# Reading the mutations in a minibinder against a Pseudomonas ankyrin repeat protein

The target is an ankyrin repeat-containing protein from Pseudomonas.

Target sequence: MRSKLLALDFFSILLLGASSAHADDLSAIRAAAGNGDCYVTHEGRREPTIALTASAYDLPDSDRQEVQALISAFVEHGCSVDQPDSAGMSPINVSVLTAEPELLRFLLKVGANPSKRISGSRPWANGKNSVEFAQSLNKIKPSAQRAEVLEILHSN

Starting binder: MNIFKIIDVFEEFFKFLKKNYKPKEFTSKEDLKKALDDFFKENPKYKKFKDFFERMVERSSFFPFFLSIGDDPEFDKIFFKILD

In silico complex, binder last:
């Protein structure tokens, strides 16, 4: 029993270790969703849970369907979908910055406001709403994804 | 891997970039990958994050964390051009 248990633990640790290194980035966000928290604090940094969750959409191993489900849960708790992060990026503008059309569509569906103007620590973004922001990014580095982001914003 | 730990390592990496590089030295993803390699060589305590950060650069999945951590407009502009 002890040697089988050690073999299973070793094999499980190796598999879970690889999976945990990639799959656990949402653990703090899941905890916040369970508590109905609209903000989390880490070492003096206070971030809105929806903006933090939107940012996790761009992490290599994040489950994008789970990211959307967590954002929905925060909205259902009464958290503002438009609350900007500490750099002044609202969740919708995170999706614009990263050129993620599917996240953008989702955020619009749950009530994100593309008309609010950026005001934060990034002078090159300040004063722009989501359309103006998307246009400026598309001028710097045009791509199919940035064109799709603009199309979504124009047809909303 | 905890998203806050990812942010903490990004803060250290950004401090390293500001100390050791000029923004104009970055013209491609390869320049950023080299800087990551240099960072992890100088900071072996973060070695377990190396593969994850390399994949973030390769996939251009960086921007909200770089920008929410960094406040250097020239680095922001350069990274946006080379990663997207």
């Amino acid at each position: 029993m002890r040697s089988k248990l050690l073999a299973l633990d070793f094999f499980s640790i190796l598999l879970l270790g690889a999976s945990s290194a990639h799959a656990d980035d949402l653990s703090a966000i899941r905890a916040a969703a369970g508590n109905g928290d609209c903000y989390v604090t880490h070492e003096g940094r206070r971030e809105p849970t929806i903006a933090l969750t939107a940012s996790a959409y761009d992490l290599p191993d994040s489950d994008r369907q789970e990211v959307q489900a967590l954002i929905s849960a925060f909205v259902e708790h009464g958290c503002s979908v438009d609350q900007p992060d500490s750099a002044g990026m609202s969740p919708i503008n995170v999706s614009v910055l990263t050129a993620e059309p599917e996240l953008l569509r989702f955020l619009l569906k749950v009530g994100a406001n593309p008309s609010k103007r950026i005001s934060g620590s990034r002078p090159w973004a300040n004063g722009k709403n989501s359309v103006e922001f998307a246009q400026s990014l598309n001028k710097i580095k045009p791509s199919a994804q940035r064109a799709e982001v603009l199309e979504i914003l124009h047809s909303n | 891997m905890n998203i806050f730990k990812i942010i903490d390592v990004f803060e250290e990496f950004f401090k390293f970039l500001k100390k050791n590089y000029k923004p104009k030295e970055f013209t491609s993803k390869e320049d950023l990958k080299k800087a990551l390699d240099d960072f992890f060589k100088e900071n072996p305590k973060y070695k377990k994050f190396k593969d994850f950060f390399e994949r973030m650069v390769e996939r251009s999945s960086f921007f909200p964390f770089f920008l929410s951590i960094g406040d250097d407009p020239e680095f922001d502009k350069i990274f946006f051009k080379i990663l997207d």

Every structure and binding outcome here is a computed prediction, with no measurement behind it.

## Design 1: Met1Leu, Met56Ile

What Met1Leu and Met56Ile do to predicted binding is weaken it. Binder residue 1 hydrogen-bonds to target Asp25 through its backbone, which leucine does too. In helix 3, Met56 lies against target Leu59 and Pro60, whereas the shorter, branched isoleucine reaches only Pro60. That lost hydrophobic contact is the likelier cause. The starting binder remains the parent sequence.

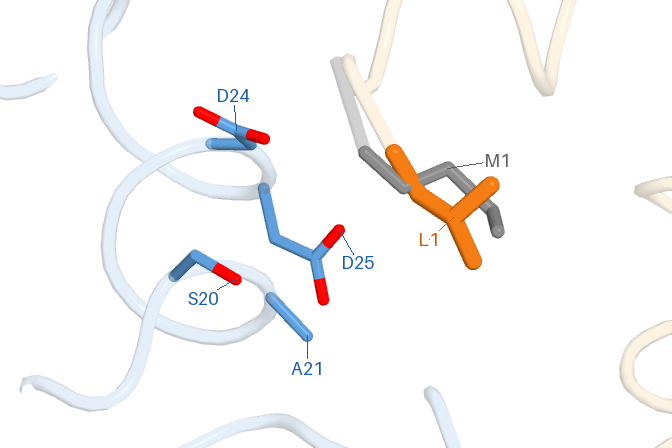
Met1Leu near target Asp24 and Asp25, with the old side chain gray, the new one orange and target residues blue. In every panel, a dashed line is a polar contact in that particular model; a bond that most other predictions lack is treated as absent in the text.

## Design 2: Phe4Arg, Ile6Gln, Ser61Lys, Phe66Leu

After Phe4Arg, Ile6Gln, Ser61Lys and Phe66Leu, the binder is predicted to bind far more loosely. It has no reliable placement, so only the old contacts offer clues. Phe4 in helix 1 sits among target Ala28, Val40, His42 and Leu52, a largely nonpolar patch that probably suits arginine poorly. Lysine also removes the Ser61 hydroxyl that bonds to the backbone of target Asp58.

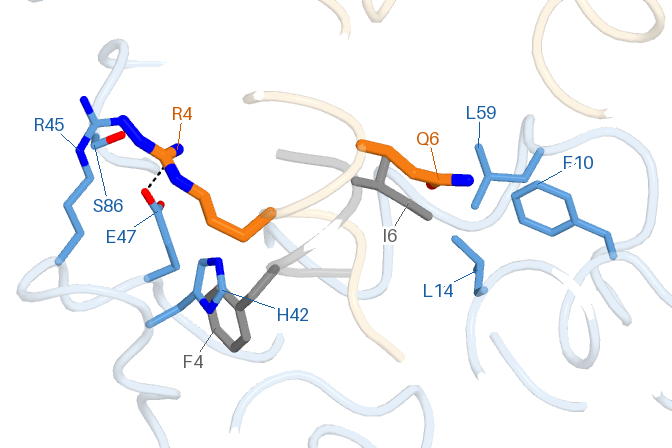
Phe4Arg and Ile6Gln, with target residues including His42, Arg45, Glu47 and Leu59.

## Design 3: Met1Pro, Asp84Asn

For Met1Pro with Asp84Asn, the predicted effect on binding is favorable. Proline keeps the backbone bond to target Asp25. At the binder's other end, Asn84 trades a salt bridge with target Arg146 for a hydrogen bond and also rests against target Lys141. Elsewhere, binder Phe52 picks up target Asp25, and binder Leu67 reaches target Met89. Either mutation could be responsible, and both enter the parent sequence.

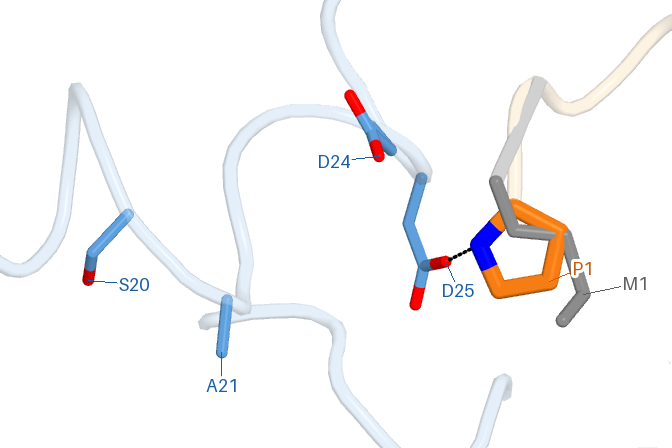
Met1Pro beside target Ser20, Ala21, Asp24 and Asp25.

## Design 4: Asp8Ser, Phe66Arg

If the binder takes on Asp8Ser and Phe66Arg, the complex is expected to form much less readily. Ser8 loses the aspartate's hydrogen bond to target His42. Arg66 in helix 4 gains a salt bridge to target Asp85 and a hydrogen bond to target Ser55, but the binder shifts, pulling its Met56 off target Leu59 and its Phe63 off target Leu97. The new polar contacts apparently don't repay those losses.

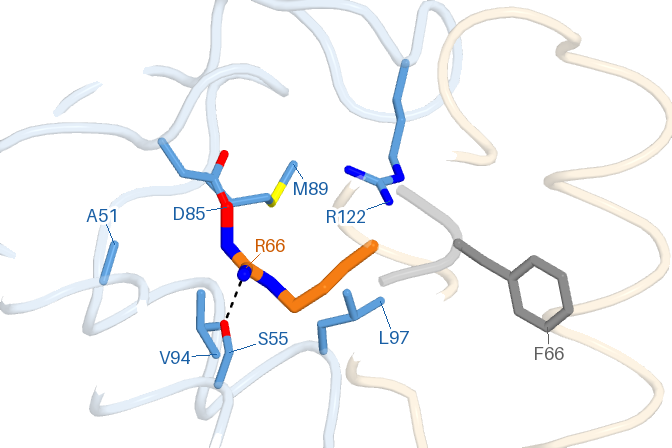
Phe66Arg among target Ser55, Asp85, Val94 and Arg122.

## Design 5: Asn2Lys, Phe4Trp, Phe65Leu, Asp72Phe

What Asn2Lys, Phe4Trp, Phe65Leu and Asp72Phe do to modelled binding is weaken it sharply. Lys2 gives up a backbone bond to target Asp24, and the bulkier Trp4 leaves target Ala28 while reaching Arg45 and Glu47. Leu65 exchanges contact with target Leu59 for a backbone bond to Arg122, while binder residue 72 stays off the interface. Pro1 also loses target Asp25, suggesting a disturbed fit at the binder's N-terminus.

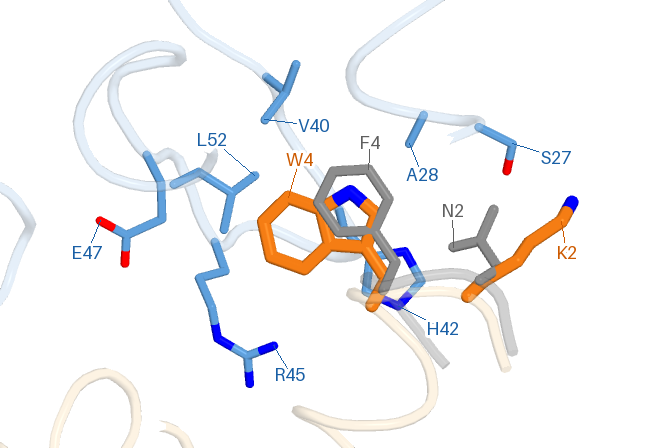
Phe4Trp and Asn2Lys with target Ser27, Ala28, Val40, His42 and Arg45.

## Design 6: Asn2Asp, Phe4Leu, Phe63Leu, Pro73Glu

After Asn2Asp, Phe4Leu, Phe63Leu and Pro73Glu, the binder is predicted to bind tighter. Asp2 now hydrogen-bonds to the backbone of target Ser27 and Ala28 instead of Asp24, and binder Ile3 gains a backbone bond to target Asp25. Leu4 keeps target Ala28, Val40 and His42, and Leu63 keeps target Leu97, so neither site seems to need a ring. In helix 5, Glu73 leans on target Trp124, where proline made no lasting contact. The credit can't be divided, and all four join the parent sequence.

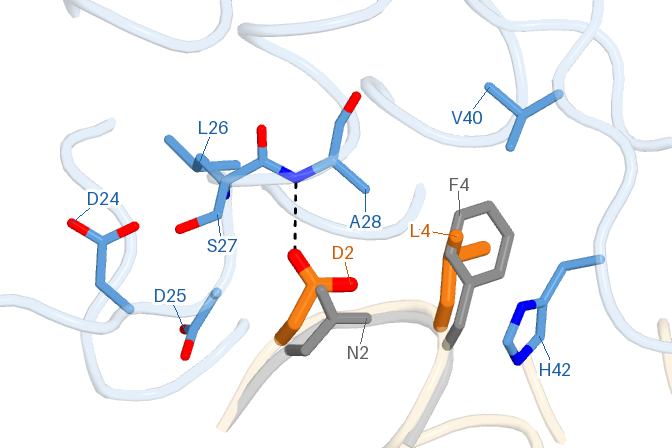
Phe4Leu and Asn2Asp with target Asp25, Ser27, Ala28, Val40 and His42.

## Design 7: Phe66Arg, Asp71Pro

The computed effect of Phe66Arg with Asp71Pro on binding is unfavorable. This time Arg66 finds no stable partner, and the position's backbone bond to target Arg122 disappears. Binder loop residue 71 only grazes Arg122 either way. Arginine at 66 has now featured in two setbacks with quite different contacts, so phenylalanine may help hold helix 4 in place, though the mutation is never tested alone.

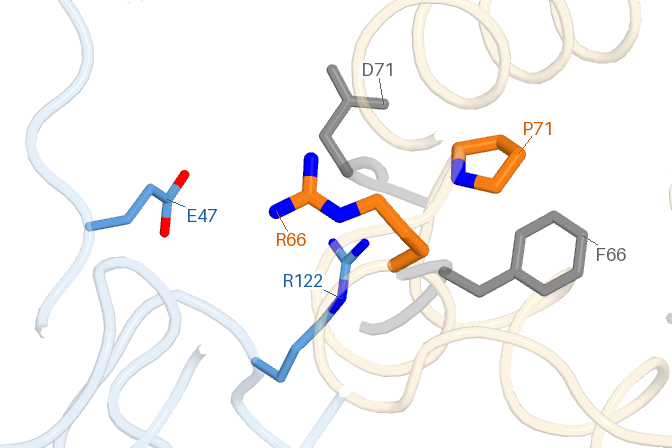
Phe66Arg and Asp71Pro with target Glu47 and Arg122.

## Design 8: Pro1Glu, Ser61Leu, Leu67Glu, Asn84Asp

If the binder undergoes Pro1Glu, Ser61Leu, Leu67Glu and Asn84Asp, the complex is predicted to form far less readily. No trustworthy bound arrangement emerges. In the parent sequence, Leu67 nestles against target Leu97 and Trp124, where burying a carboxylate should be costly. Leu61 also lacks serine's hydroxyl for bonding to the backbone of target Asp58.

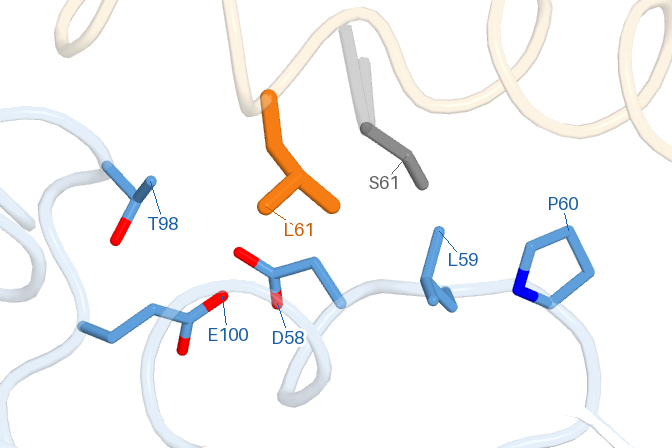
Ser61Leu, overlaid on the parent's pose, near target Asp58, Leu59 and Pro60.

## Design 9: Asp2Asn, Leu32Phe, Phe52Leu, Asn84Asp

What Asp2Asn, Leu32Phe, Phe52Leu and Asn84Asp do to predicted binding is weaken it greatly. Asn2 drops the hydrogen bonds to target Ser27 and Ala28. Leu52 keeps target Pro60 but lacks the ring's reach to Asp25 and Leu59, and Asp84 only skims target Lys141 and Arg146. Binder residue 32 in helix 2 stays outside the interface. The losses at these separate sites plausibly add up.

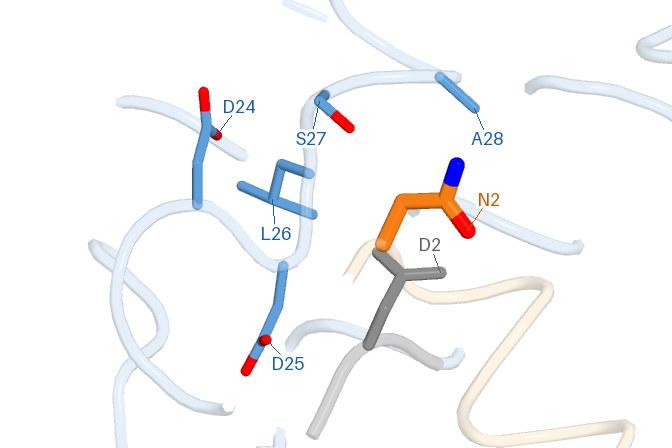
Asp2Asn beside the target stretch from Asp24 to Ala28.

## Design 10: Phe14Tyr, Arg59Lys, Lys77Met, Phe80Leu

After Phe14Tyr, Arg59Lys, Lys77Met and Phe80Leu, the binder is expected to bind more tightly. In helix 5, Met77 settles onto target Trp124 and Ile140, where lysine had no lasting contact. Leu80 keeps target Leu137 and Ile140 and adds Trp124, giving up Leu97 and Arg146. Lys59 still touches target Pro60 but avoids arginine's close approach to the like-charged target Arg64, while Tyr14 makes no stable contact. Better hydrophobic coverage and less repulsion may both contribute. All four carry forward into the parent sequence.

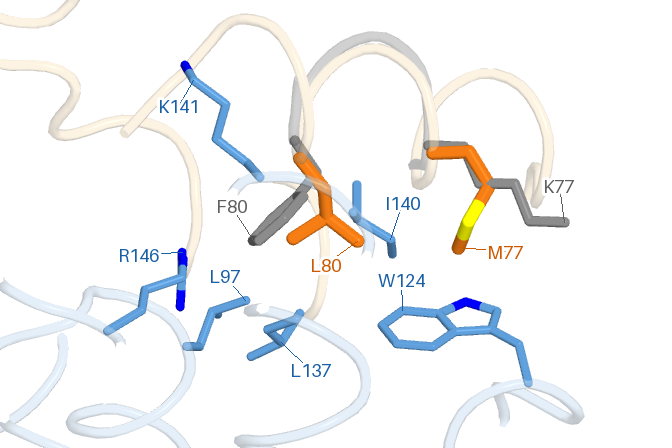
Phe80Leu and Lys77Met with target Trp124, Leu137 and Ile140.

## Design 11: Glu11Pro, Leu67Lys, Ser68Gln, Met77Phe

For Glu11Pro, Leu67Lys, Ser68Gln and Met77Phe, the predicted effect on binding is strongly unfavorable. The binder can't be placed with confidence, so any explanation is inference. Proline removes the Glu11 salt bridge to target Arg45 and probably distorts helix 1. Lys67 would put a charge against target Leu97 and Trp124, like the glutamate of design 8 but with the opposite sign.

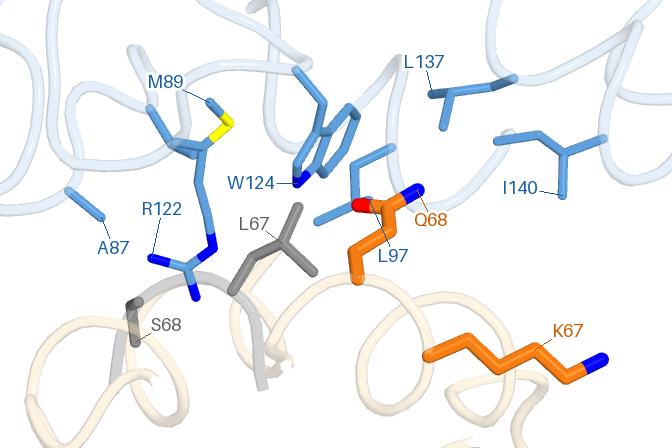
Ser68Gln and Leu67Lys, overlaid on the parent's pose, with target Ala87, Leu97, Arg122 and Trp124.

## Design 12: Asp8Ser, Glu11Asp, Arg55Glu, Met56Phe

If the binder acquires Asp8Ser, Glu11Asp, Arg55Glu and Met56Phe, the modelled complex forms much less readily. Ser8 bonds to target Glu43 instead of His42, the shorter Asp11 hardly reaches target Arg45, and the charge reversal at binder position 55 ends the salt bridge to target Asp61. Phe56 keeps methionine's partners, but binder Ile6, Phe52 and Ser61 all lose target Leu59, perhaps crowded out by the ring.

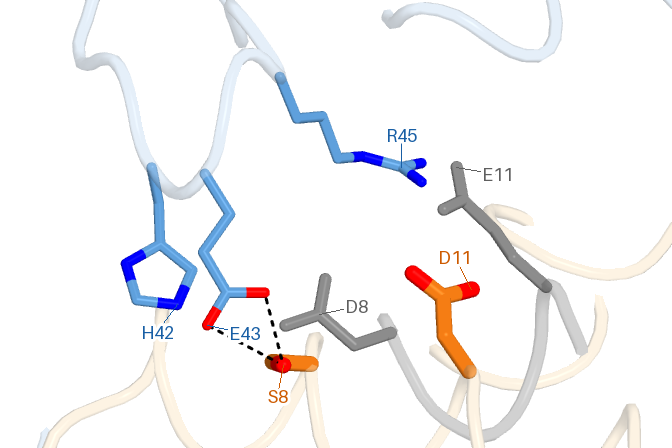
Asp8Ser and Glu11Asp with target His42, Glu43 and Arg45.

## Design 13: Ser61Asp, Glu73Ser, Met77Pro, Lys81Ala

What Ser61Asp, Glu73Ser, Met77Pro and Lys81Ala do to computed binding is weaken it severely. The bound geometry becomes uncertain. Judging from the parent sequence, Asp61 would bring a negative charge next to target Asp58. Ser73 and Pro77 replace side chains that cover target Trp124, and proline may also kink helix 5.

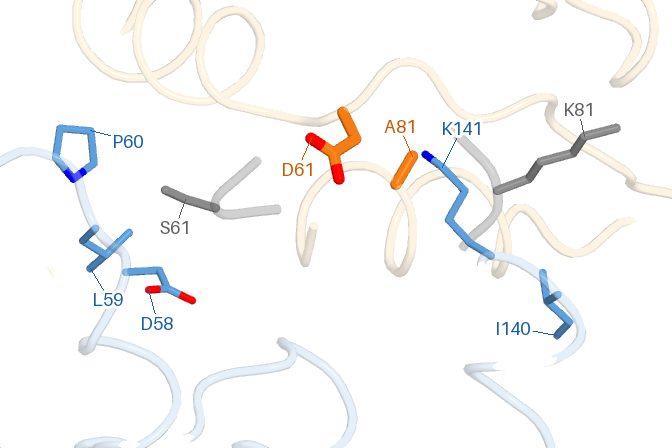
Ser61Asp and Lys81Ala, overlaid on the parent's pose, with target Asp58, Leu59, Ile140 and Lys141.

## Design 14: Asp8Ser, Lys59Phe, Glu73Ser, Asp76Pro

After Asp8Ser, Lys59Phe, Glu73Ser and Asp76Pro, the binder is predicted to hold on far more loosely. Again there is no dependable pose. Asp76Pro is a natural suspect, since the aspartate forms a salt bridge with target Arg122 and a hydrogen bond with target Trp124. Proline offers neither and tends to break helices, although the other mutations may share the blame.

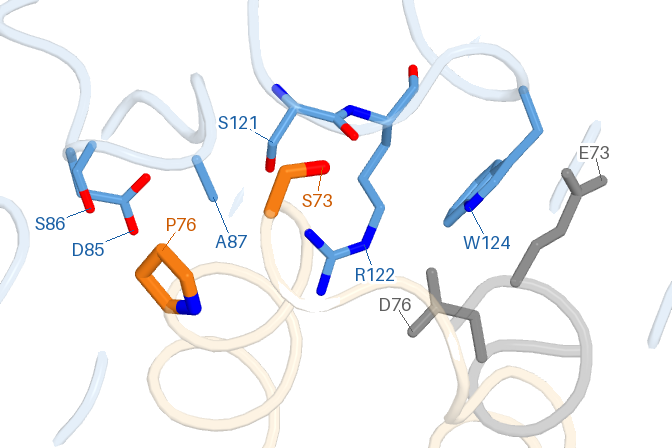
Asp76Pro and Glu73Ser, overlaid on the parent's pose, near target Arg122 and Trp124.

## Design 15: Ile7Thr, Asp8Asn, Glu11Asp, Pro64Ser

The predicted effect of Ile7Thr, Asp8Asn, Glu11Asp and Pro64Ser on binding is roughly null. Asn8 hydrogen-bonds to target His42 and Glu43 without aspartate's like-charge pairing. Thr7 meets target Arg45, and this time Asp11 keeps the salt bridge to it. Ser64, however, gives up proline's snug fit against target Ser55, Val94 and Thr98. Gains and losses seem to cancel, and the parent sequence stays.

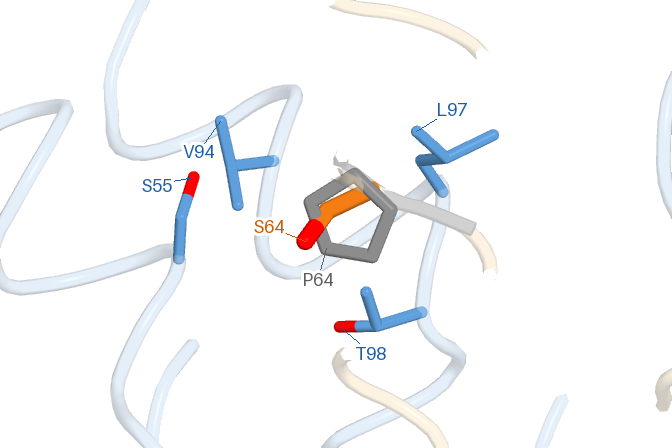
Pro64Ser with target Ser55, Val94, Leu97 and Thr98.

## Design 16: Asp8Ser, Asp76Glu

If the binder undergoes Asp8Ser and Asp76Glu, the complex is expected to form less readily. Ser8 bonds to target His42 and Glu43. Glu76 retains the salt bridge to target Arg122 and the hydrogen bond to Trp124, but no longer lies against that ring. Binder Glu11 comes close to the like-charged target Glu43, and binder Pro64 loses target Val94. These modest shifts don't single out a cause.

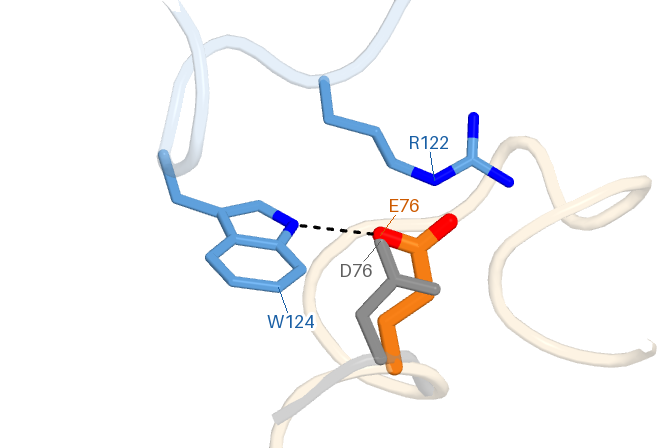
Asp76Glu with target Arg122 and Trp124.

## Design 17: Ile7Asp, Ser68Trp, Gly70Glu, Asp76Glu

What Ile7Asp, Ser68Trp, Gly70Glu and Asp76Glu do to predicted binding is weaken it drastically. No convincing complex is left to inspect. Binder Gly70 bonds to target Arg122 through its backbone, possibly in a loop shape that glutamate adopts poorly. Ser68 only brushes the target loop from Asp85 to Ala87, but there may be no room for tryptophan.

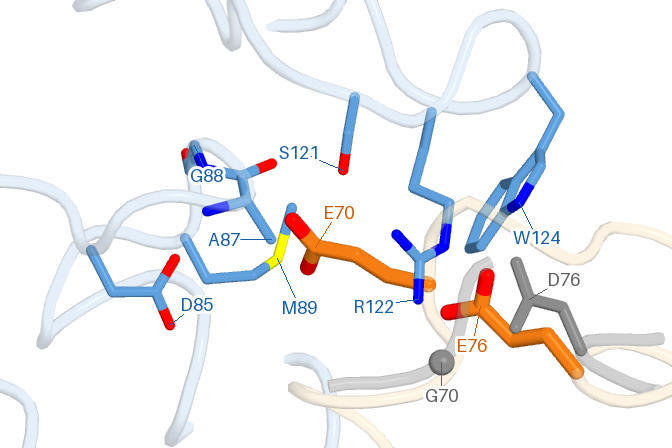
Asp76Glu and Gly70Glu, overlaid on the parent's pose, with target Asp85, Ala87, Arg122 and Trp124.

## Design 18: Asp2Gln, Ile3Leu, Leu4Val, Phe52Leu

After Asp2Gln, Ile3Leu, Leu4Val and Phe52Leu, the binder is expected to bind much more loosely. Gln2 loses the bond to target Ala28, and Leu3 loses target Asp25, Ala56 and Leu59. The shorter Val4 retains only target His42, and Leu52 only target Pro60. These mostly conservative swaps together thin out the contacts around the binder's N-terminus, which probably explains the drop.

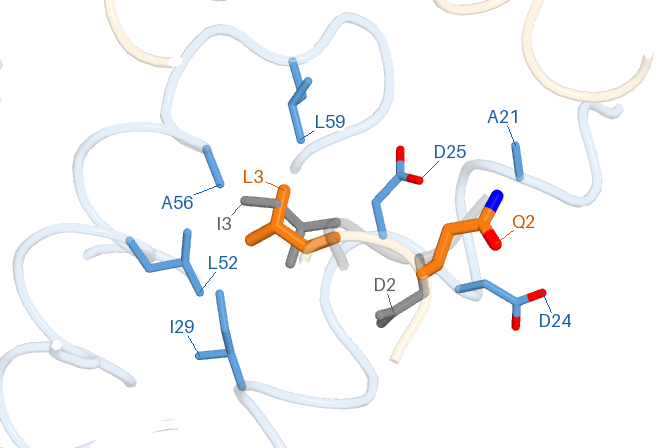
Ile3Leu and Asp2Gln with target Asp24, Asp25, Ile29, Leu52, Ala56 and Leu59.

## Design 19: Asp2Asn, Phe52Leu, Leu67Phe, Asn84Asp

For Asp2Asn, Phe52Leu, Leu67Phe and Asn84Asp, the computed effect on binding is about neutral. Asn2 and Leu52 shed contacts much as in design 9, but here Asp84 forms a salt bridge with target Arg146. Phe67 keeps target Leu97 and Trp124 and also lies along Arg122. The ring may compensate, though design 9 had a different parent and included Leu32Phe, so the comparison isn't clean. The parent sequence is unchanged.

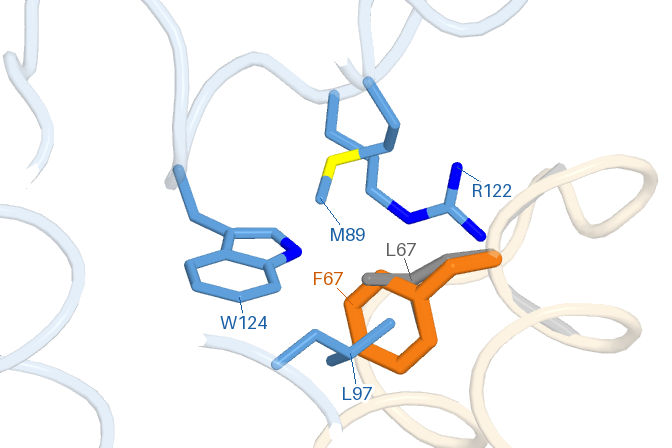
Leu67Phe with target Met89, Leu97, Arg122 and Trp124.

## The resulting binder and what the target wants

The best overall is design 10, which includes the mutations from designs 3 and 6 and is predicted to bind far better than the starting binder.

Final sequence: PDILKIIDVFEEFYKFLKKNYKPKEFTSKEDLKKALDDFFKENPKYKKFKDFFERMVEKSSFLPFFLSIGDDEEFDMIFLKILN

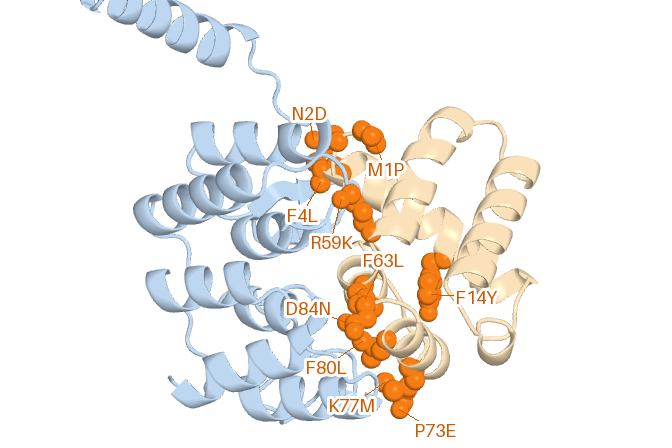
The final complex, with the target pale blue, the binder pale orange and side chains that differ from the start as orange spheres.

Because mutations always come in groups, preferences at single positions are inferences. At the binder's N-terminus, the predictions favor Pro1, Asp2 and Ile3 hydrogen-bonding to the target backbone at Asp25 and Ala28, with Ile3 and Leu4 filling the neighboring nonpolar surface. Further along helix 1, they favor aspartate or asparagine at position 8 for target His42 and an acid at 11 for target Arg45.

In the middle, they favor covering target Leu59 and Pro60 with binder Phe52 and Met56, while binder Arg55 pairs with target Asp61. Helix 4 does well with a small hydrogen-bonding Ser61, Phe66 left in place, and hydrophobic residues at 63 and 67 against target Leu97.

In helix 5, they favor Asp76 bridging target Arg122 and Trp124, and nonpolar Met77 and Leu80 over the patch formed by target Trp124, Leu137 and Ile140. A polar residue at binder position 84 then engages target Arg146.

The predictions disfavor designs with a charge at binder positions 4, 66 or 67, a larger residue at 61, serine at 8, or a helix proline at 11, 76 or 77. Above all, they favor keeping the target's hydrophobic patches covered, with polar contacts added where they leave that fit intact.